# Reading the interface between a three-helix minibinder and the ribosomal silencing factor RsfS

## The two sequences and the site

The target is RsfS, the ribosomal silencing factor, from a member of the Spirochaetota; the sequence shown may be only one domain of it.

Target sequence: MKKEQEIAKEFIKILDDKKVEDISCIMISEALPIADYFIIGTVQSSHQVSAIVKEAEDLARKFNFRIINRHATEQNGWFLLDFNIVIIHLFTPEMREYYQLENLWKKYAVNKESLEPLKH

Starting binder, 72 residues: MSEEERERFRRFLRRRNPLTQEEFAEEFEEMRKSFLKTMENRPRKLTPENKEKVDELFDKLFEEMIEVMEEQ

The two are predicted to dock like this:
Amino acid sequence: MKKEQEIAKEFIKILDDKKVEDISCIMISEALPIADYFIIGTVQSSHQVSAIVKEAEDLARKFNFRIINRHATEQNGWFLLDFNIVIIHLFTPEMREYYQLENLWKKYAVNKESLEPLKH
Amino acid sequence: MSEEERERFRRFLRRRNPLTQEEFAEEFEEMRKSFLKTMENRPRKLTPENKEKVDELFDKLFEEMIEVMEEQ
């Protein structure tokens, strides 16, 4: 298993453990050279996000890298955690339904457990 | 957009009723700007060439969402 896949699976595990809903994973490297994976999920509150950030930063330290960018956008309800090779997008339910960011790259979506391409 | 994706957007529209197409367009453009700003300001940055591709994807998604709004 490639290191970037191991890292992506570990981030997804954190999101699962913190009860993030509707987790999607996109192999963005197939579309754009900006990162290896987008991981997208639905959260209910900024407190949930804070817990995720703490665990994700601990994970990054284990792999000897750091979060390089984190912020809520000026539109409340979209939280971005940029770990360079993996970018995590967390949305409130309203914002997840509103923009549906994963639709932009749905053909590059992968199974979140295996990281194998989804069909179609 | 799949029918499932369209139905999720319809649920959003019902909760935000009324939302004009102008208000939707402004909010959609703020999201696009925030996304592009972030992707252009990082080590593995979005190049101008690839930005055109992303803009086309956002344009297509916007048009599909407007189509759903017009059906309401």
């Amino acid at each position: 298993m490639k290191k970037e896949q191991e890292i992506a699976k570990e981030f997804i595990k954190i999101l699962d453990d913190k009860k993030v809903e509707d987790i999607s994973c996109i192999m963005i490297s197939e579309a754009l050279p900006i990162a290896d994976y987008f991981i997208i999920g639905t959260v209910q509150s900024s407190h949930q996000v804070s817990a995720i950030v703490k665990e994700a930063e601990d994970l990054a330290r284990k792999f000897n890298f750091r979060i390089i960018n984190r912020h809520a956008t000026e539109q409340n309800g979209w939280f971005l955690l940029d770990f360079n090779i993996v970018i995590i997008h967390l949305f409130t339910p309203e914002m997840r339904e509103y923009y549906q960011l994963e639709n932009l790259w749905k053909k590059y979506a992968v199974n979140k457990e295996s990281l194998e391409p989804l069909k179609h | 957009m799949s029918e499932e994706e369209r139905e999720r957007f319809r649920r959003f529209l019902r909760r935000r009723n009324p939302l004009t197409q102008e208000e939707f367009a402004e909010e959609f453009e703020e999201m696009r700007k925030s996304f592009l700003k972030t992707m252009e300001n990082r080590p593995r940055k979005l190049t101008p060439e690839n930005k055109e591709k992303v803009d086309e994807l956002f344009d297509k998604l916007f048009e599909e969402m407007i189509e759903v709004m017009e059906e309401q």

RsfS proteins are known for binding the large ribosomal subunit and keeping it from joining the small one. Nothing here is measured: the structures are predicted, and every call of stronger or weaker binding rests on how the interface scores in those predictions.

The site on the target has three parts. A helical stretch offers the acids E94 and E97, then Y98, Y99, L101, L104 and W105. Beside it, strands present F38, W78, L80 and I87. At the far edge, a loop runs through L32, P33, I34, A35 and D36.

The starting binder covers this with three helices. In helix 1, R11, R15 and R16 pair with the target's two acids, while F12 lies against E94 and Y98. Helix 2 sets F24 and E27 on Y98, M31 on Y99, and F35 among F38, W78, L101 and W105. The loop after it carries R42 and R44 to the target's I34 region, and helix 3 lays L57, F58 and L61 along W105 and L104.

## Around Y98, where helix 1 meets helix 2

The first mutant carries two substitutions, E5S in helix 1 and E27D in helix 2. Introduced into the binder, E5S + E27D gives a predicted affinity that is improved, and the pair becomes the current lead. E5 makes a salt bridge with the target's K106, and its backbone hydrogen-bonds to Q100. S5 keeps the backbone bond but trades the salt bridge for a hydrogen bond to N103. D27 holds the same contacts with Y98 that E27 had. Elsewhere, M1 now rests on Q100, L19 on Y98 and F58 on L101, while the backbone bonds from F24 and F28 to Y98 disappear. The added nonpolar contact may explain the gain, but the two substitutions cannot be told apart.

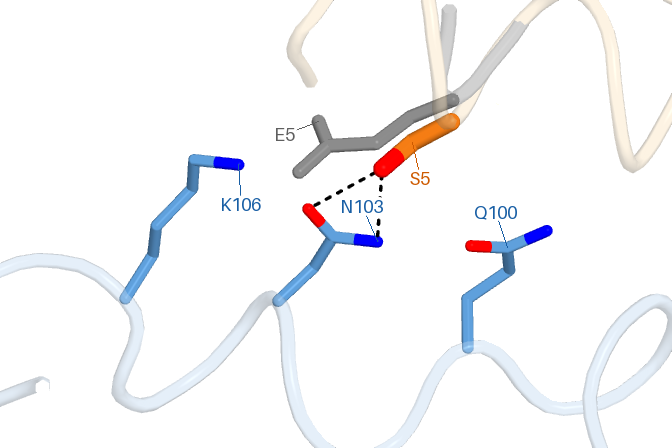
Close-up of E5S, with the old side chain in gray, the new one in orange and the target's Q100, N103 and K106 in blue. Throughout, dashed lines are the polar contacts of just the one model drawn; the description keeps to bonds found in a majority of the models.

## The outer face of helix 2, and the N-terminus

S34E sits in the middle of helix 2, facing W78. The binder with S34E is predicted to be a hit comparable to the current lead, which stays as it was. S34 only grazes W78; the longer glutamate lies against it. The extra contact does not seem to be worth much by itself, perhaps because a charged side chain gains little from resting on an aromatic one.

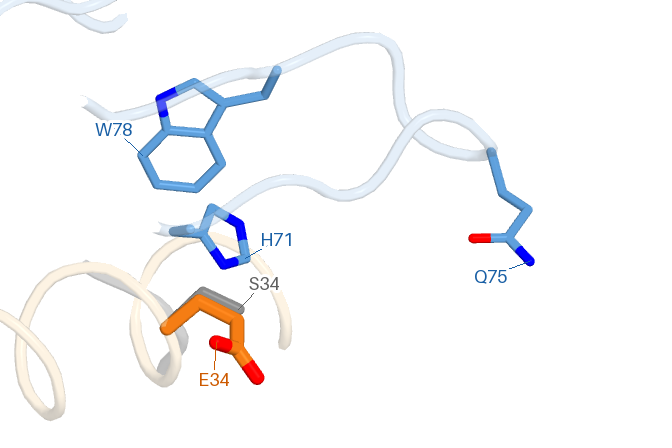
Close-up of S34E with the target's H71, Q75 and W78.

E30D is one turn earlier on the same helix. Relative to the current lead, E30D seems, in the predictions, to leave complex formation with the target unaffected, and it is not carried forward. Neither E30 nor D30 makes a lasting contact with the target. The charge is also the same, so there is little reason to expect a change.

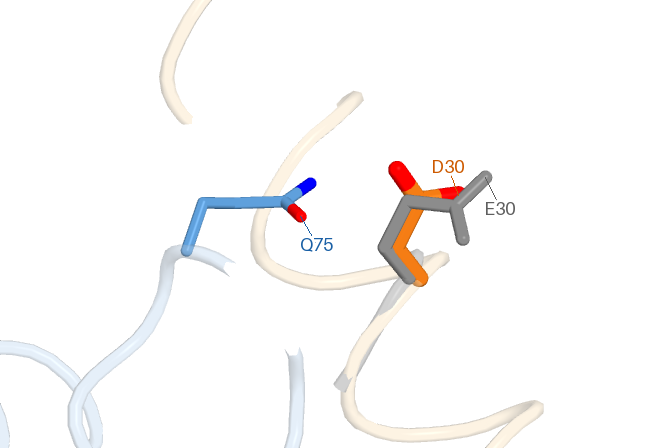
Close-up of E30D with the target's Q75.

S2W places a large aromatic residue in the loose N-terminal segment. Should the binder carry S2W, its affinity for the target is expected to hold steady, so the lead is unchanged. S2 has only slight contact with N103 and K106. W2 reaches E102, K106 and A109, its backbone hydrogen-bonds to N103, and M1 settles against N103 as well. That is a good deal of new contact for no predicted gain, possibly because the partners are mostly polar or small and offer a tryptophan little nonpolar surface.

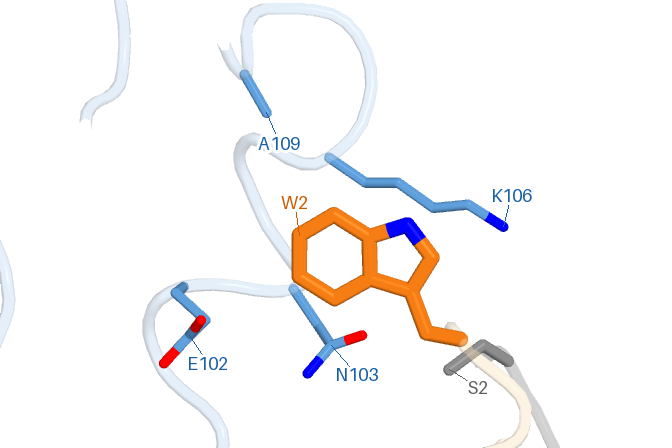
Close-up of S2W with the target's E102, N103, K106 and A109.

## Helix 1 over E94 and Y98

The next mutant joins F9H in helix 1 to M31S in helix 2. Swapping in F9H + M31S is predicted to leave the binder a much weaker binder of the target, and the pair is dropped. F9 lies against Y98, whereas H9 has only slight contact with E97 and Q100. M31 spans W78, Y99 and L101, whereas S31 keeps Y99 alone, with a hydrogen bond to it. M1 also leaves Q100, R15 loses its salt bridge with E97, and R44 loses a bond to the backbone of P33. Both substitutions put smaller, more polar side chains against a largely nonpolar surface, which probably hurts, though the share of each is unknown.

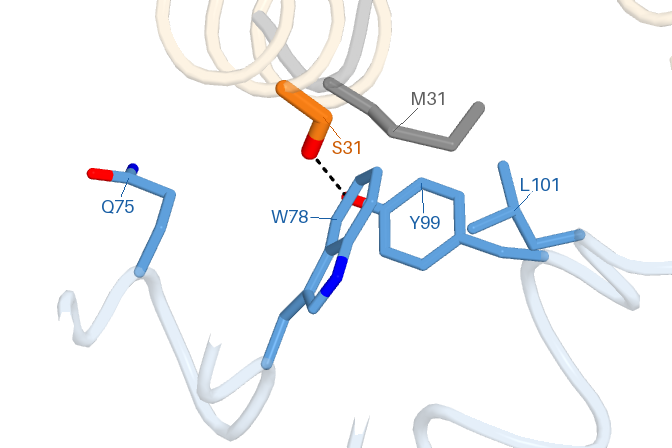
Close-up of M31S with the target's Q75, W78, Y99 and L101.

F12V is a single substitution on the face of helix 1 that looks toward E94 and Y98. For the F12V variant, the predicted binding affinity improves, and it joins the current lead. F12 touches E94 and Y98; V12, though smaller, touches both and E97 too. R16 now also lies against Y98. A compact nonpolar side chain may simply fit better here than a bulky ring.

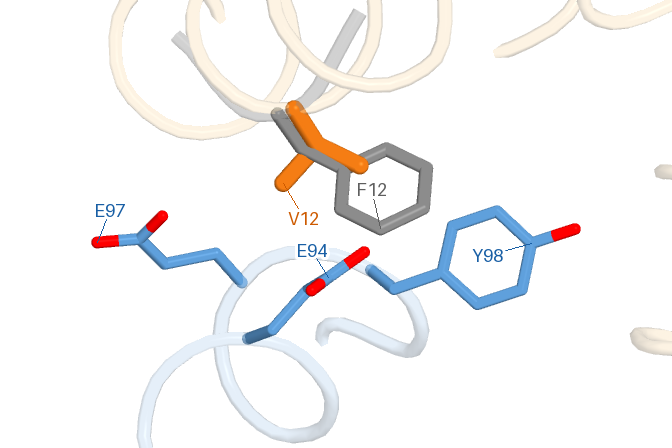
Close-up of F12V with the target's E94, E97 and Y98.

## The end of helix 3, and the arginine loop

M65K falls near the end of helix 3, over Q100. Introduced into the binder, M65K gives an affinity that is predicted to be compromised, and the lead stands. K65 does find partners: its side chain hydrogen-bonds to Q100 and to the backbone of E97 and Y98. F9 gains contact with M95, and L13 with E94. Against that, M65's nonpolar contact with Q100 goes, M1 leaves Q100, and S5 loses its bonds to both Q100 and N103. The likeliest reading is that the new polar bonds do not repay what is lost, including the cost of burying a charge.

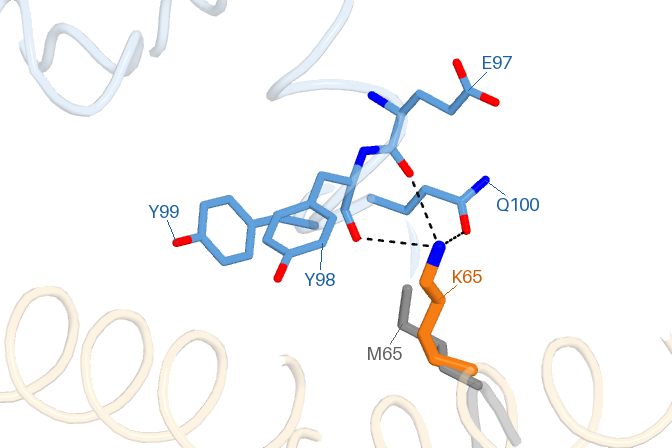
Close-up of M65K with the target's E97, Y98, Y99 and Q100.

V12T + R44A changes helix 1 and the loop between helices 2 and 3 together. The binder with V12T + R44A is predicted to be a far weaker hit than the current lead, and neither substitution is kept. T12 holds on to Y98 but loses E94 and E97. R44 is a busy residue: its side chain bonds to the backbone of P33 and A35, lies against I34 and A35, and forms a salt bridge with D36. A44 has only slight contact with P33 and I34. F35 also leaves L101, and M39 leaves I87. Losing the arginine's charge and reach is a plausible main cause, but the pair does not prove it.

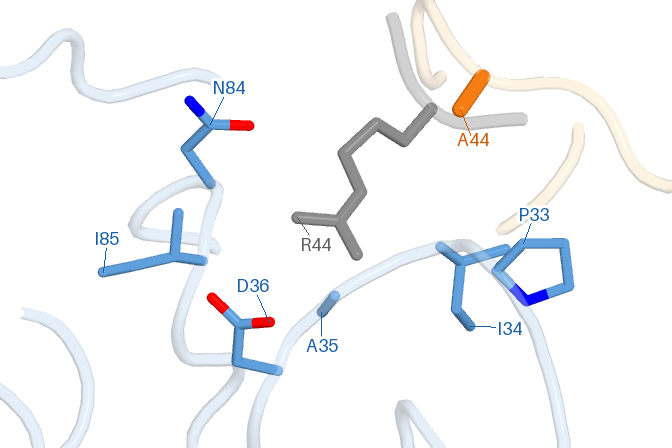
Close-up of R44A with the target's P33, I34, A35, D36, N84 and I85.

## From Y98 across to L104 and L32

F9Q + F58L alters one phenylalanine in helix 1 and another in helix 3. Relative to the current lead, F9Q + F58L seems to strongly disfavor predicted complex formation with the target, and the lead does not change. Q9 moves from Y98 to Q100. L58 keeps L104 but gives up L101. S5 loses its bond to N103, and L19 and D27 both lose their contact with Y98. Two aromatic rings are gone from a site rich in aromatic and nonpolar residues, which fits the large drop without dividing it between them.

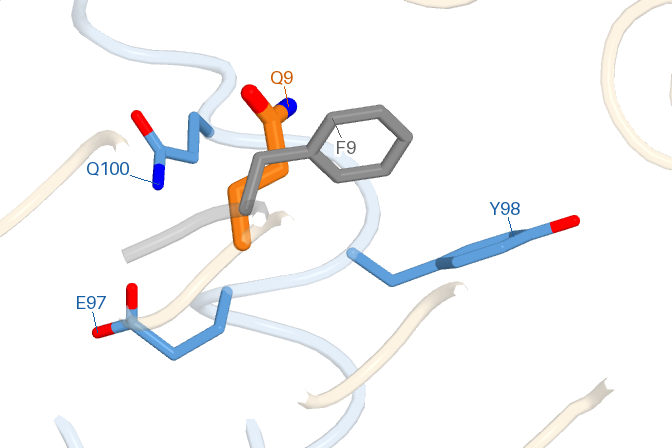
Close-up of F9Q with the target's E97, Y98 and Q100.

R16Q + N50D pairs a substitution in helix 1 with one at the start of helix 3. Should the binder carry R16Q + N50D, its affinity for the target is expected to fall, so both are set aside. R16 forms a salt bridge with E94 and lies against Y98; Q16 makes no lasting contact. D50 stays against L32 and adds P33. The loss of a positive charge opposite E94 is the more visible change, though the aspartate may contribute.

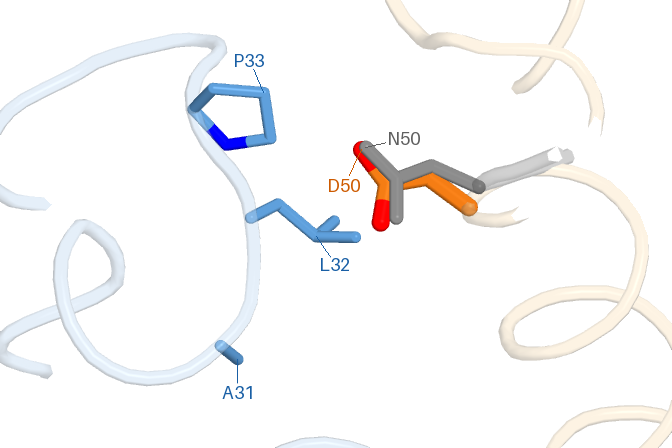
Close-up of N50D with the target's A31, L32 and P33.

F9I + F24H replaces two aromatic residues near Y98, one in each of the first two helices. Swapping in F9I + F24H is predicted to leave the binder a weaker binder of the target, and the lead remains. I9 has only slight contact with E97 and Q100, where F9 lies against Y98. H24 stays on Y98 and adds a hydrogen bond to it. There are other gains: S5 bonds to Q100 through its side chain, the backbone of D27 bonds to Y99, and F28 reaches Y98. But M1 leaves Q100, and R16 and L19 leave Y98. Nonpolar contact around that tyrosine seems to count for more than the new polar bonds.

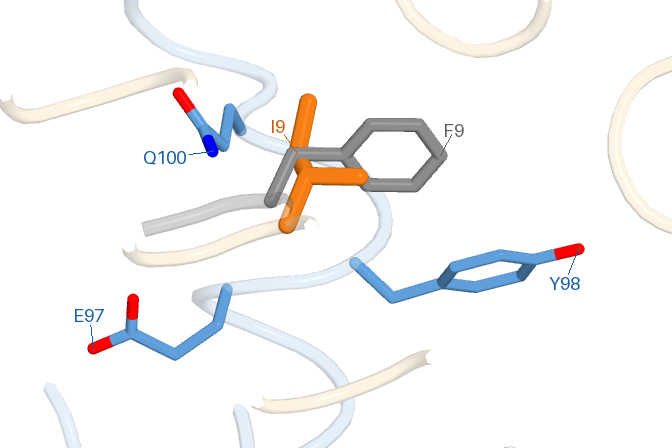
Close-up of F9I with the target's E97, Y98 and Q100.

## The N-terminus, and helix 3 at L101 and L104

M1Q + E23Q changes the first residue and one near the start of helix 2. For the M1Q + E23Q variant, the predicted binding affinity holds steady, and the lead is kept. M1 rests on Q100, while Q1 hydrogen-bonds to it. Position 23 only grazes Y98 with either side chain. R15 gains a salt bridge with E94, and L61 loses contact with Q100. These modest exchanges at the edge appear to cancel out.

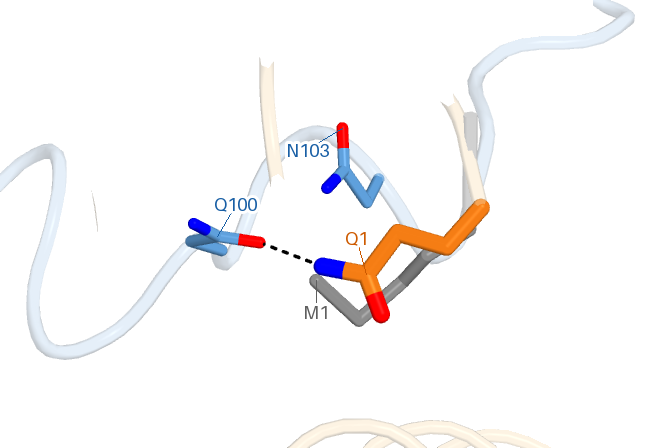
Close-up of M1Q with the target's Q100 and N103.

F58I is a single substitution in the middle of helix 3. Introduced into the binder, F58I gives an affinity that is predicted to be severely compromised, and it is not carried forward. F58 lies against L101 and L104; I58 keeps no lasting contact with the target. M1 also leaves Q100, S5 loses its bond to N103, and R44 loses a bond to the backbone of P33. Isoleucine is nonpolar too, so the likely shortfall is the size and flat ring of phenylalanine.

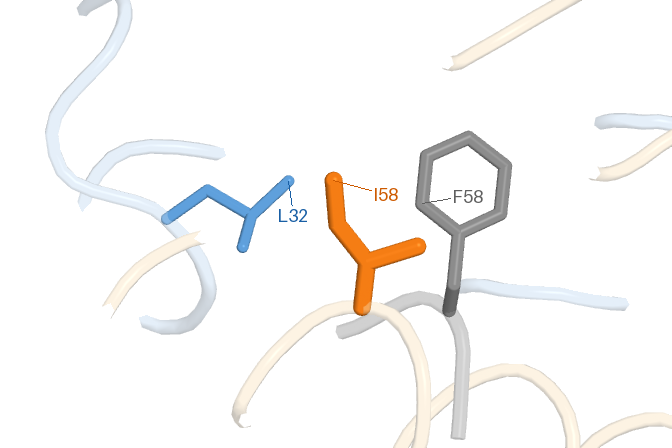
Close-up of F58I, with the old binder laid onto the new pose, and the target's L32.

## Helix 2 over W78, and helix 3 over L104

S34V puts a small nonpolar side chain opposite W78. The binder with S34V is predicted to be a hit comparable to the current lead, which does not change. S34 in the present lead already rests against W78, and V34 does the same. With the contact unchanged, the steady result is unsurprising.

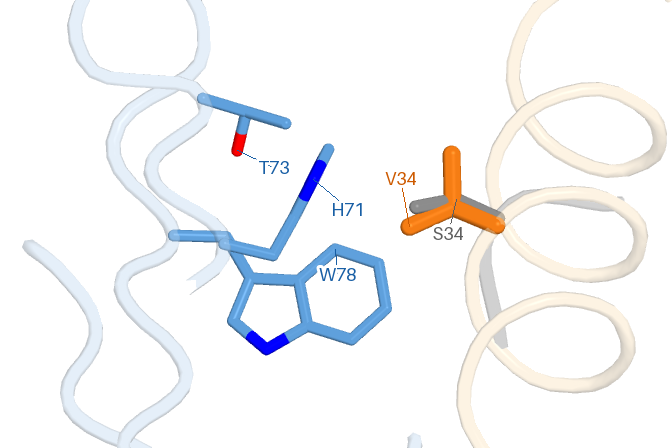
Close-up of S34V with the target's H71, T73 and W78.

F58N returns to the middle of helix 3 with a small polar side chain. Relative to the current lead, F58N seems to strongly disfavor predicted complex formation with the target, so F58 stays. The prediction does not settle on a trustworthy placement for this mutant, so its contacts cannot be read. What can be said is that asparagine offers neither the bulk nor the nonpolar character that F58 brings to L101 and L104.

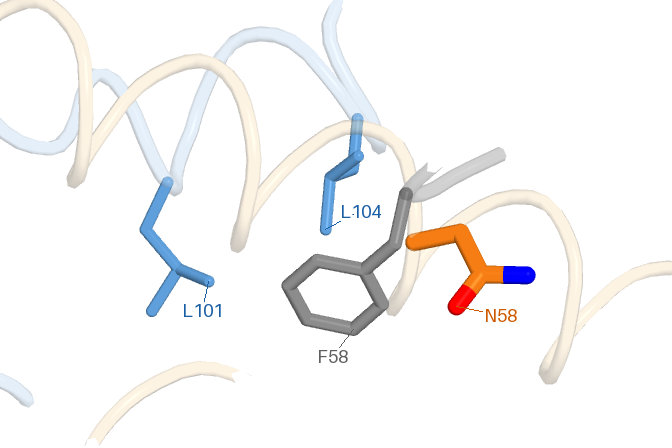
Close-up of F58N, with the variant laid onto the earlier design's pose, and the target's L101 and L104.

E30V removes the charge from a position near Q75. Should the binder carry E30V, its affinity for the target is expected to hold steady, and the lead is unaltered. E30 has at most slight contact with Q75, and V30 has nothing lasting. A side chain that hardly meets the target has little to lose.

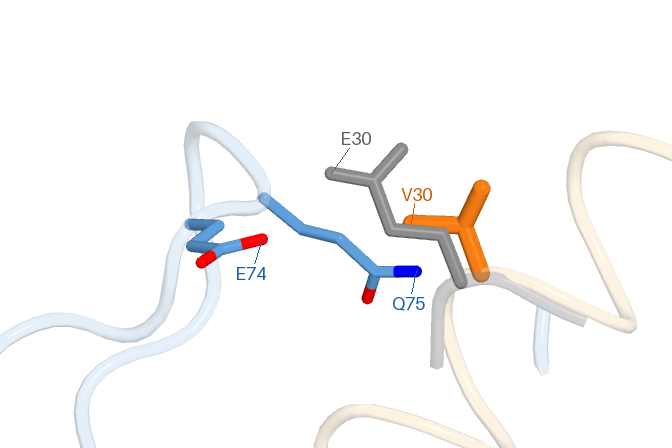
Close-up of E30V with the target's E74 and Q75.

M31F + S34E changes two neighboring positions on the face of helix 2 that looks at W78. Swapping in M31F + S34E is predicted to leave the binder a stronger binder of the target, and the pair enters the current lead. F31 keeps M31's contacts with W78, Y99 and L101 and adds F91. E34 stays on W78 and hydrogen-bonds to H71. Some contacts go: M1 and L61 leave Q100, and F58 leaves L101. An aromatic side chain among aromatic neighbors is a reasonable source of the gain. S34E made no predicted difference alone in an earlier lead, which points toward F31, but M31F is never tried by itself.

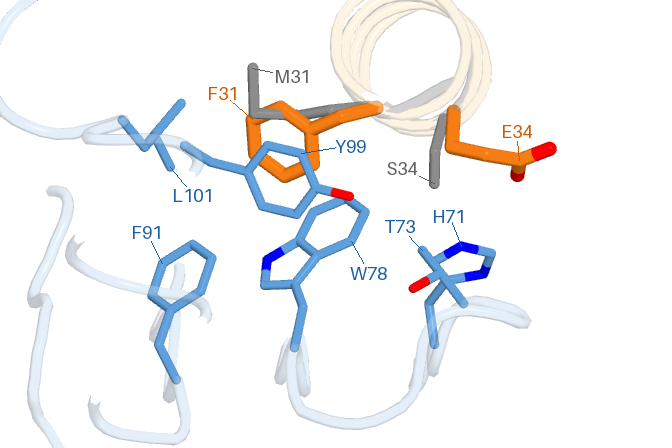
Close-up of M31F + S34E with the target's H71, T73, W78, F91, Y99 and L101.

## E97, and the pocket beside Y99

R11H is a substitution in helix 1, near E97. For the R11H variant, the predicted binding affinity holds steady, and R11 is retained. In the current lead R11 only grazes E97, and H11 makes no lasting contact. Meanwhile R8 forms a salt bridge with E97, so a neighboring arginine may make up for whatever little is lost.

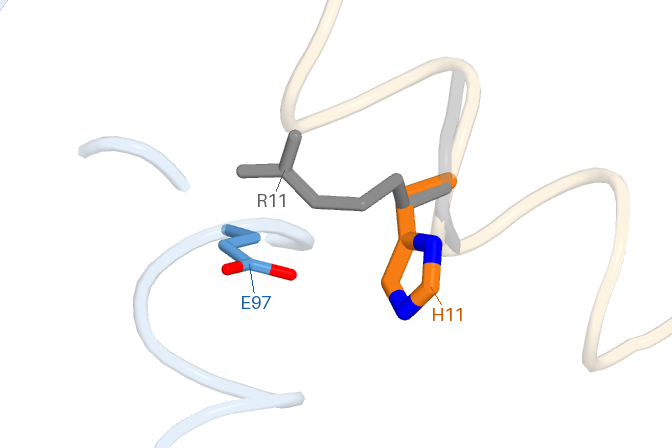
Close-up of R11H with the target's E97.

F28D + F31L changes two residues of helix 2 on the side that faces Y99. Introduced into the binder, F28D + F31L gives an affinity that is predicted to be badly compromised, and the lead stands. F28 has only slight contact with Y99, while F31 touches W78, F91, Y99 and L101. The mutant has no reliable predicted placement, so its new contacts are unknown. An added negative charge and a lost aromatic ring could each do harm in such nonpolar surroundings, and the pair does not say which matters more.

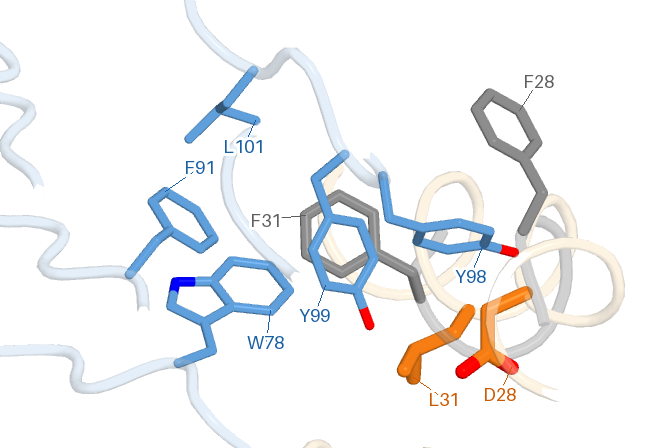
Close-up of F31L + F28D with the target's W78, F91, Y98, Y99 and L101.

## The final design

The best design is therefore the starting binder with E5S + E27D + F12V + M31F + S34E. It is predicted to bind far better than the start, and its modelled interface is a confident one.

Final binder: MSEESRERFRRVLRRRNPLTQEEFAEDFEEFRKEFLKTMENRPRKLTPENKEKVDELFDKLFEEMIEVMEEQ

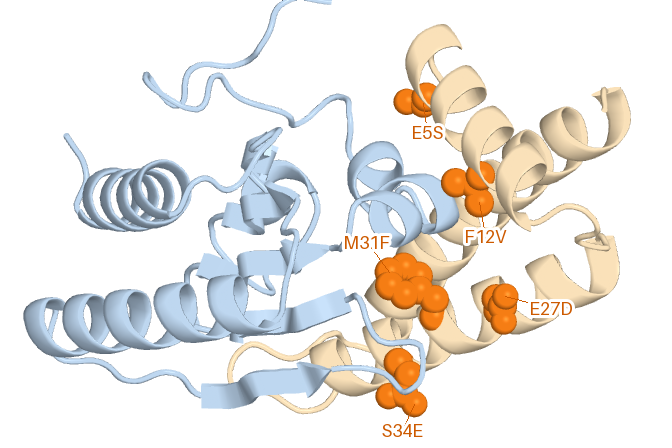
The whole final complex, with the target in pale blue, the binder in pale orange, and the side chains that differ from the start shown as orange spheres.

## What this target wants from a binder

The predictions favor a nonpolar, largely aromatic core with charged residues placed around it. The clearest single position is 58, over L104 and sometimes L101. It wants phenylalanine: isoleucine and asparagine each bring a large predicted loss alone, and leucine sits in a pair that fares just as badly.

Position 31 faces W78, F91, Y99 and L101, and seems to want a large nonpolar side chain, preferably aromatic. Phenylalanine appears in an improved pair, serine and leucine in much weaker ones, so the preference is consistent but never isolated. Position 9, against Y98, likewise favors phenylalanine. Histidine, glutamine and isoleucine all come with losses, each time beside a second substitution.

At position 12 a compact nonpolar residue is favored: valine improves on phenylalanine by itself, while threonine appears only in a failing pair. Position 65 prefers methionine to lysine, even though the lysine finds hydrogen bonds.

Charge pays where it has a partner. R16 opposite E94, and R44 reaching D36 and the backbone of P33 and A35, look worth keeping, although each was removed only alongside another change. S5 and D27 arrive together in an improved pair, so their separate value is open.

Other positions are forgiving. At 30, and at 34 when changed alone, several side chains give much the same prediction, as do the single changes tried at 2 and 11 and the joint change at 1 and 23. F35, M39, R42, L46, L57 and L61 make substantial modelled contacts but are never varied, so their importance is inferred from position alone.

What to avoid, then, is trimming the aromatic residues that face Y98, Y99 and L104, placing polar or charged groups among them, or counting new contacts as gains in themselves. W2 and K65 both find new partners, and neither is predicted to help.